The surface covered by this binder was a short helix, the loop that follows it and a nearby strand, a patch where acidic side chains lay among hydrophobic ones. It belonged to a DUF3006 family protein from Indiicoccus explosivorum, and the binder was a nanobody. All structures and outcomes here are computed predictions, and none comes from an experiment.

Target sequence: MKSGKYTVDSIQDGIVKLLYRPDESIEEIIPIEEFPFEVPEGLIIEVRVKDGEAFLEPLYYETMKVEQRMKAKMDELKKRK

Starting nanobody: DVQLVESGGGLVNPGGSLRLSCAASGRTLSTIATGWFRQAPGKEREFVVAIGRGGITADAVSLEGRFTISRDNAKNTVYLQINSLRPEDTAVYYCASAEGPGYGRRPIEEVYDYWGQGTLVTVSS

Predicted starting complex, target first:
Amino acid sequence: MKSGKYTVDSIQDGIVKLLYRPDESIEEIIPIEEFPFEVPEGLIIEVRVKDGEAFLEPLYYETMKVEQRMKAKMDELKKRK
Amino acid sequence: DVQLVESGGGLVNPGGSLRLSCAASGRTLSTIATGWFRQAPGKEREFVVAIGRGGITADAVSLEGRFTISRDNAKNTVYLQINSLRPEDTAVYYCASAEGPGYGRRPIEEVYDYWGQGTLVTVSS
């Protein structure tokens, strides 16, 4: 898989779909039980590839900040409607 | 329940290497997630590296890949290889396991339910 940031796009029937953030046409499909951390929808994961091995880091604070921005935008839109 | 026993800690020189072991009983390690955490004096316990039941690894990027996890299913044992040791790596290292991370939003340190007693690694300064 490519180095960079991915978003957990969906989880269906125990299958996690990751979208590569620089190019969302690039997808990774991984069973949820493969992860050693929780993978909620919207989680941003940093992937680093070294010597053909991939290392994942869940970016909890970055995820929270993105979600807070999206919530604030939705709340603003609801007030205008 | 899972019982976890760490071993292999000790005093090492800066730049050296050390391998820690975590022997498990009560569950087969291939059916659970296993990870290593550490706690330096006066600091909160922090995540180091983990391996999922299918072999996906996660690590803390701040550790610059100096920490490698591996699993020997025949011995029901997980290893932590620590390379290029630095004085700031001095800590008690804990092995931990989780039955299965799910759809939740808990930080990784809250996902792990079973913990060993820890093994001390001291890197001389």
């Amino acid at each position: 898989m490519k180095s960079g940031k991915y978003t957990v796009d969906s989880i269906q029937d125990g299958i996690v779909k990751l979208l590569y953030r620089p190019d969302e046409s690039i997808e990774e499909i991984i069973p949820i039980e493969e992860f050693p951390f929780e993978v909620p929808e919207g989680l941003i994961i940093e992937v680093r590839v070294k010597d053909g091995e991939a290392f994942l880091e869940p970016l909890y604070y970055e995820t929270m900040k993105v979600e807070q921005r999206m919530k604030a935008k939705m709340d603003e839109l609801k007030k205008r409607k | 329940d899972v019982q976890l026993v760490e071993s292999g800690g000790g005093l090492v020189n800066p730049g050296g290497s050390l391998r820690l072991s975590c022997a498990a009983s009560g569950r087969t390690l291939s059916t659970i997630a296993t990870g290593w955490f550490r706690q330096a004096p006066g600091k909160e316990r922090e995540f180091v590296v983990a391996i999922g039941r299918g072999g996906i690894t996660a690590d803390a990027v701040s550790l610059e890949g100096r920490f490698t996890i591996s699993r020997d299913n025949a011995k029901n044992t997980v290893y932590l290889q620590i390379n290029s040791l630095r004085p700031e790596d001095t800590a008690v290292y804990y092995c931990a396991s989780a039955e299965g991370p799910g759809y939740g939003r808990r930080p990784i340190e809250e996902v792990y339910d079973y913990w060993g007693q820890g093994t001390l690694v001291t890197v001389s300064s």

Numbering runs sequentially along each chain, without an antibody scheme. At the start, the nanobody's CDR2 loop lay against the target's helix and its strand around Leu56, while CDR3 followed the target loop from Pro36 to Glu41. Every change was made in the nanobody, and each variant was compared with the working design, the best one so far.

The first variant was A58L/P107K. Ala58 in CDR2 rested on target Phe37, while Pro107 in CDR3 had no lasting contact. The variant's predicted affinity decreased, and it could not be placed reliably on the target. Leucine may have crowded Phe37, or losing proline may have loosened CDR3.

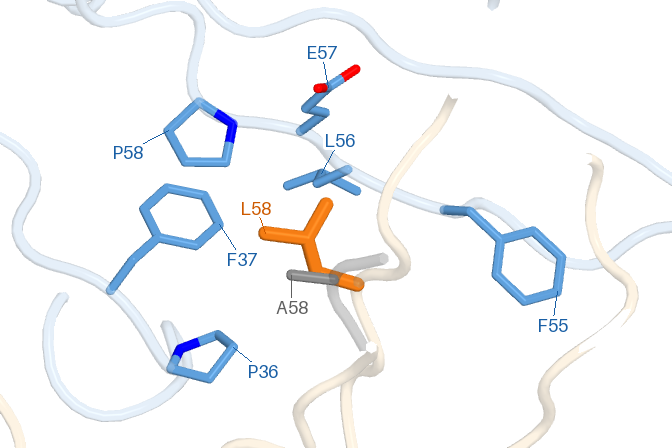
A58L overlaid on the earlier pose near target Pro36, Phe37 and Phe55, with the old side chain gray, the new one orange and target residues blue. Only one of the repeated predictions is pictured each time, with dashes for its possible hydrogen bonds; a bond that most other predictions lack is treated as absent in the text.

G52V/T57R altered CDR2, where Gly52 grazed target residues 34 to 36 and Thr57 hydrogen-bonded to the backbone of target Ala54 and Leu56. The computed effect on binding was unfavorable. No dependable pose emerged, but valine might not have fitted where only a glycine had been.

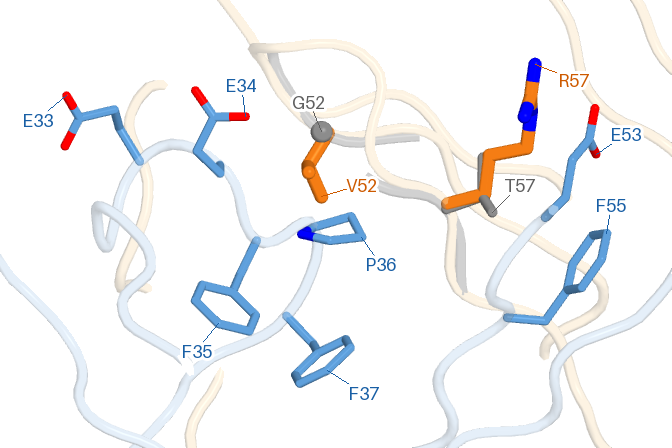
G52V/T57R overlaid on the earlier pose near target Glu34, Pro36, Glu53 and Phe55.

A50N/Y103G replaced Ala50 in CDR2, which touched target Pro36, and Tyr103 in CDR3, which lay against target Ile11 and Ile32. It was a predicted loss for binding, with an uncertain pose. Either a polar amide beside proline or the missing ring could have been responsible.

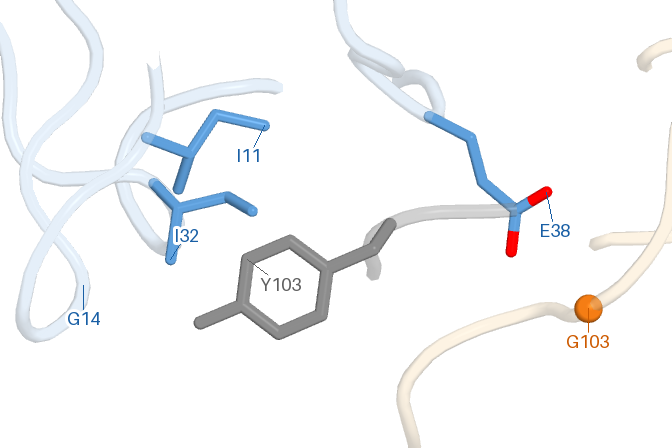
Y103G overlaid on the earlier pose near target Ile11 and Ile32.

I56F/Y103G paired the same tyrosine removal with a change at Ile56 in CDR2, which contacted target Ile30, Glu34, Pro36 and Leu56. The computed verdict on binding was favorable, and this became the working design. Phe56 exchanged target Pro36 for Ala54 and kept the other partners, while Gly103 only brushed the surface. An aromatic ring plausibly suited this largely hydrophobic patch, although neither change was tested alone. The tyrosine was evidently dispensable here, casting suspicion on A50N in the previous variant.

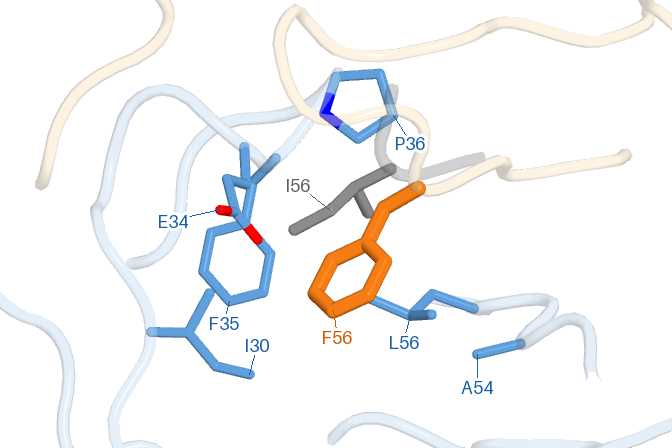
I56F among target Ile30, Glu34, Ala54 and Leu56.

V111I added a methylene group to Val111 in CDR3, which leaned on target Glu38. Modelled binding afterwards was weaker. The variant had no trustworthy pose, so contacts could not explain the result.

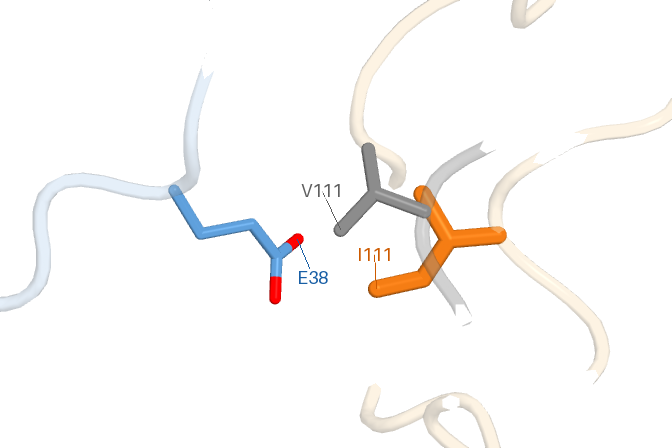
V111I overlaid on the earlier pose beside target Glu38.

D59E lengthened Asp59 in CDR2, which formed a salt bridge with target Arg48. Against the working design it was predicted to win on binding, and it was carried forward. Glu59 lost that bridge and only skimmed target Leu56, and the nanobody's Thr57 lost a hydrogen bond to target Ala54. However, nanobody Arg53 gained salt bridges with target Glu33 and Glu34, and the backbone of nanobody Gly54 bonded to that same Glu34. The benefit therefore seemed indirect, perhaps from CDR2 settling against the acidic helix.

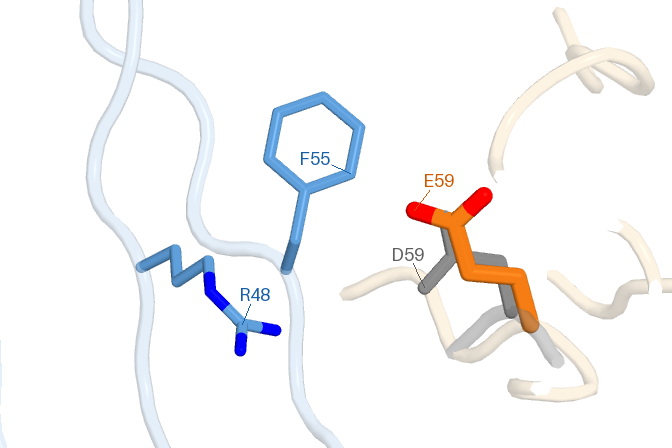
D59E beside target Arg48 and Phe55.

G103R/G104L put long side chains on neighboring CDR3 glycines, both lightly touching the target around Val39 and Pro40. Predicted affinity fell sharply, and the model found no convincing placement. Position 103 had once held tyrosine, so bulk there was an incomplete explanation. The new charge, or the loss of flexibility at 104, may have mattered.

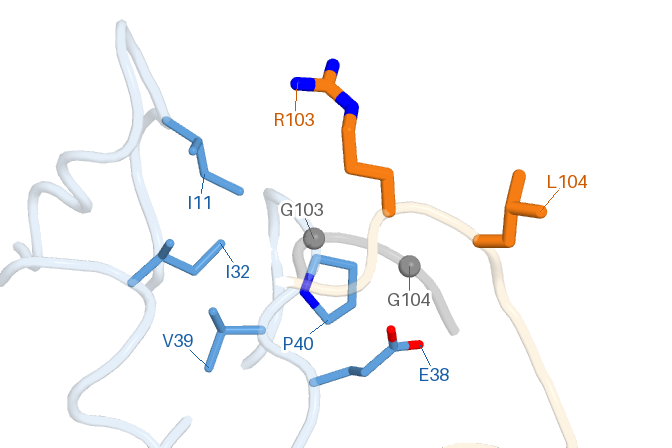
G103R/G104L overlaid on the earlier pose near target Ile11, Ile32, Val39 and Pro40.

G102Y/R106N also changed CDR3. The backbone of Gly102 hydrogen-bonded to target Glu38 and Val39, and Arg106 held Glu38 through a backbone hydrogen bond and a salt bridge. The computed effect on binding was strongly unfavorable, and the pose was unresolved. Asparagine could not supply the positive charge, and tyrosine may have obstructed the close approach of the backbones.

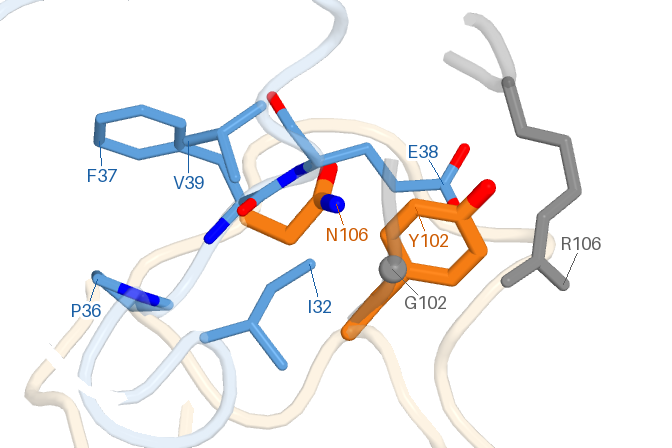
G102Y/R106N overlaid on the earlier pose near target Phe37, Glu38 and Val39.

Y112V changed only Tyr112 in CDR3, whose side chain hydrogen-bonded to the backbone of target Pro36. It was a large predicted loss for binding, and no reliable complex was obtained. Valine has neither the hydroxyl nor the reach for that bond, and the ring may also have supported CDR3.

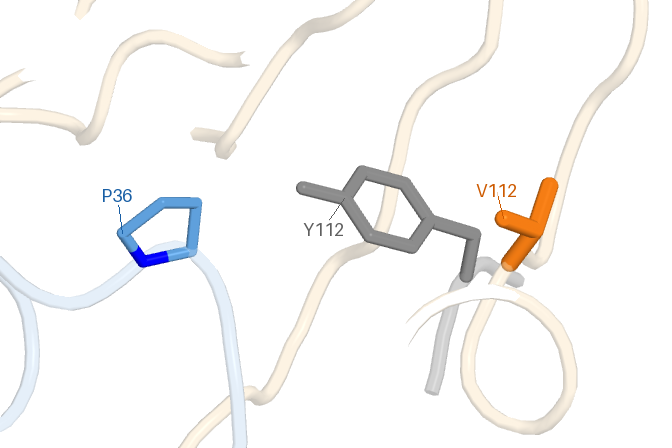
Y112V near target Pro36.

I51V/R53H involved CDR2's Ile51, in slight contact with target Pro36, and Arg53, paired with target Glu33 and Glu34. The modelled call on binding was heavily unfavorable. Val51 stayed marginal, while His53 touched Glu33 and bonded to its backbone without forming salt bridges. Nanobody Gly54 lost its bond to target Glu34, although nanobody Phe56 reached target Phe35. A shorter, mostly neutral histidine probably served the acidic helix poorly.

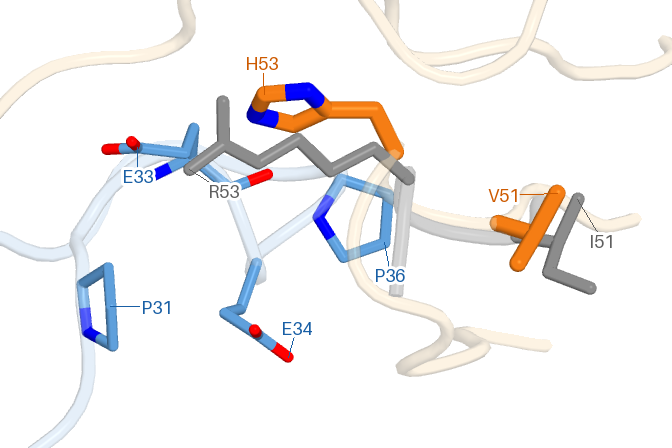
I51V/R53H near target Glu33, Glu34 and Pro36.

R53Y/V111D replaced the same arginine at the target's helix, along with the valine against target Glu38. Binding was expected to be much weaker, and the placement was uncertain. Both changes looked electrostatically costly, since one removed a positive charge from beside glutamates and the other set a negative charge next to one.

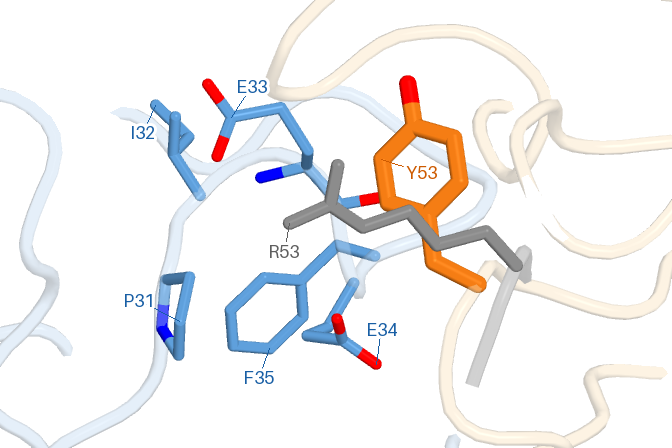
R53Y overlaid on the earlier pose near target Glu33 and Glu34.

R53H/G102I again exchanged the arginine facing target Glu33 and Glu34, now together with the glycine bonded to target Glu38 and Val39. In the prediction it lost to the working design by a wide margin, without a credible pose. Lost charge pairing and crowding by the branched isoleucine were both plausible causes.

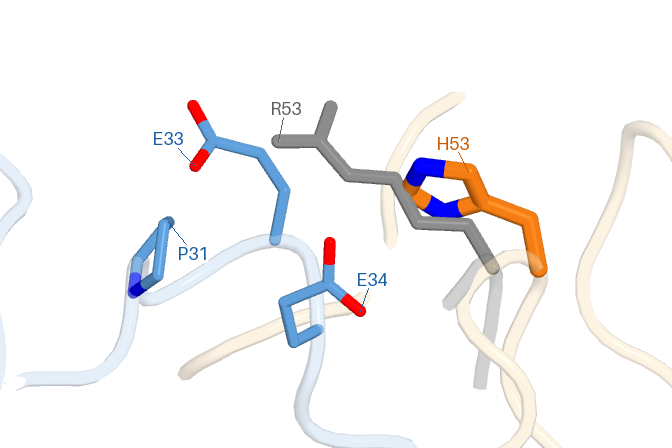
R53H near target Pro31, Glu33 and Glu34.

T57S/R106K made conservative changes to Thr57, whose backbone paired with target Ala54 and Leu56, and to Arg106, the salt-bridge partner of target Glu38. The variant's computed affinity dropped steeply. Ser57 kept only the Leu56 pairing, and Lys106 still touched and hydrogen-bonded to Glu38 but formed no salt bridge. Branching at 57 may have favored a strand-like backbone, and arginine's broad charged group may have engaged the glutamate more readily.

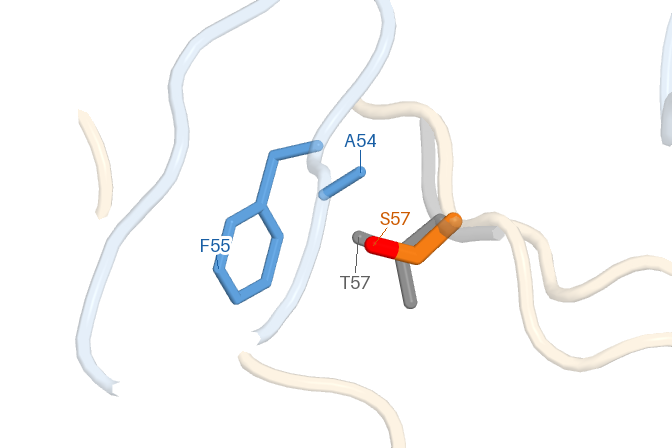
T57S beside target Ala54 and Phe55.

V111I was then repeated on the working design that now carried Glu59, with Val111 still against target Glu38. Its predicted effect on binding was about nil, and valine stayed. Ile111 reached target Phe37 as well as Glu38, but nanobody Pro101 lost contact with target Pro36, so gain and loss may have cancelled. The contrast with the earlier attempt suggested that a change's effect depended on its background.

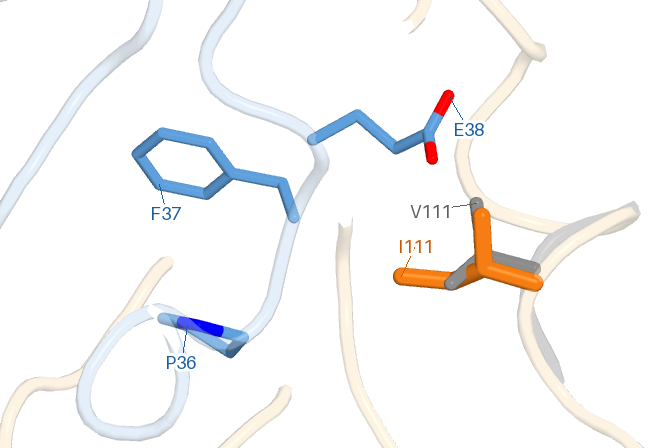
V111I beside target Pro36, Phe37 and Glu38.

T57I/E110D changed the threonine paired with the target strand and Glu110 in CDR3, which had no persistent contact. It was a large predicted gain for binding and became the working design. Ile57 kept the backbone bonds to target Ala54 and Leu56 and added side-chain contact with target Glu53 and Phe55. Nanobody Phe56 gained target Phe35 and nanobody Glu59 gained target Phe55, while nanobody Ala50 left target Pro36. Isoleucine, branched like threonine but more hydrophobic, was the likelier contributor. Asp110 made no steady contact, though an indirect role could not be excluded.

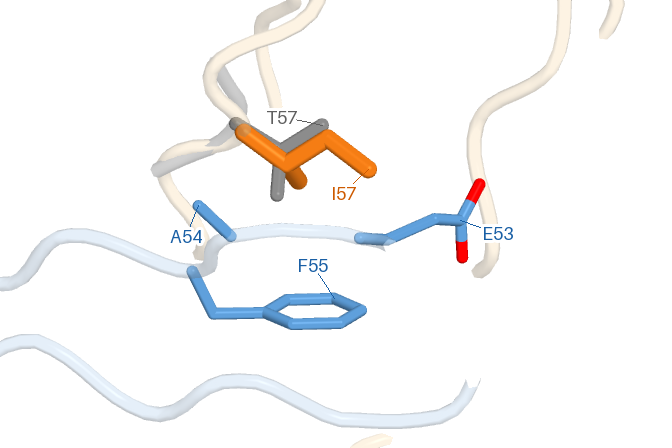
T57I beside target Glu53, Ala54 and Phe55.

A33S/G102V changed Ala33 in CDR1, which grazed target Pro36, and Gly102, still bonded to target Glu38 and Val39. The computed verdict on binding was strongly unfavorable, with no well-defined pose. Every replacement of Gly102 had fared badly, consistent with a lack of room, but each had come with another change.

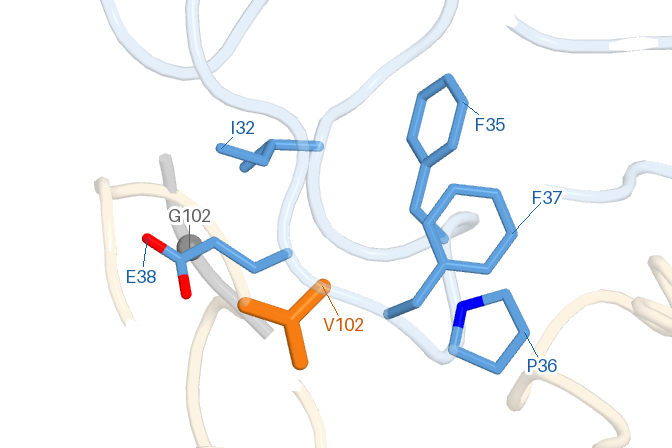
G102V near target Pro36, Phe37 and Glu38.

The best design overall was therefore the T57I/E110D variant, carrying I56F/T57I/D59E/Y103G/E110D relative to the start. It was predicted to bind far better than the starting nanobody, and its interface was modelled with confidence.

Final nanobody: DVQLVESGGGLVNPGGSLRLSCAASGRTLSTIATGWFRQAPGKEREFVVAIGRGGFIAEAVSLEGRFTISRDNAKNTVYLQINSLRPEDTAVYYCASAEGPGGGRRPIEDVYDYWGQGTLVTVSS

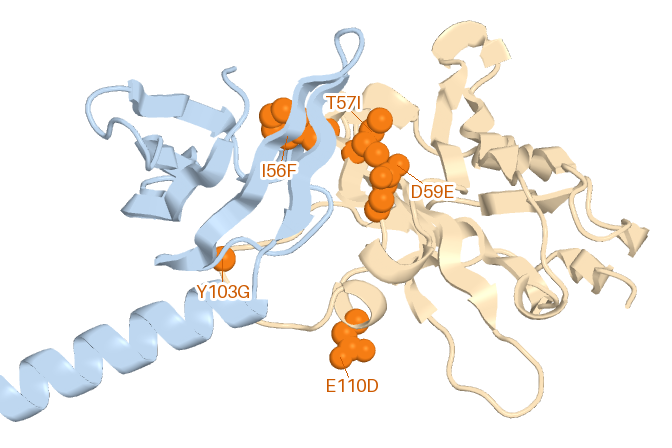
The whole final complex, with the target pale blue, the nanobody pale orange and side chains that differ from the start as orange spheres.

For this target, the predictions favored hydrophobic side chains in CDR2: an aromatic ring at 56 against target Ile30, Phe35 and Leu56, and a branched residue at 57 against target Phe55, its backbone paired with the strand. They preferred glutamate to aspartate at 59, even at the cost of a salt bridge. They also favored arginines facing the target's acids, with nanobody Arg53 at target Glu34, Arg106 at target Glu38 and the unvaried Arg105 at target Glu67. Along the target loop, the best design used nanobody Gly102 for backbone bonding, Tyr112 to reach the backbone of target Pro36, and Pro101, Ile108 and Val111 to cover target Phe37 and Glu38.

The predictions argued against shortening Tyr112, replacing Arg53 or Arg106, placing an acid beside target Glu38, and enlarging the nanobody's small residues at 50, 52, 58, 102 and 104. Only the first of these warnings rested on an isolated change, and the others were inferred from pairs.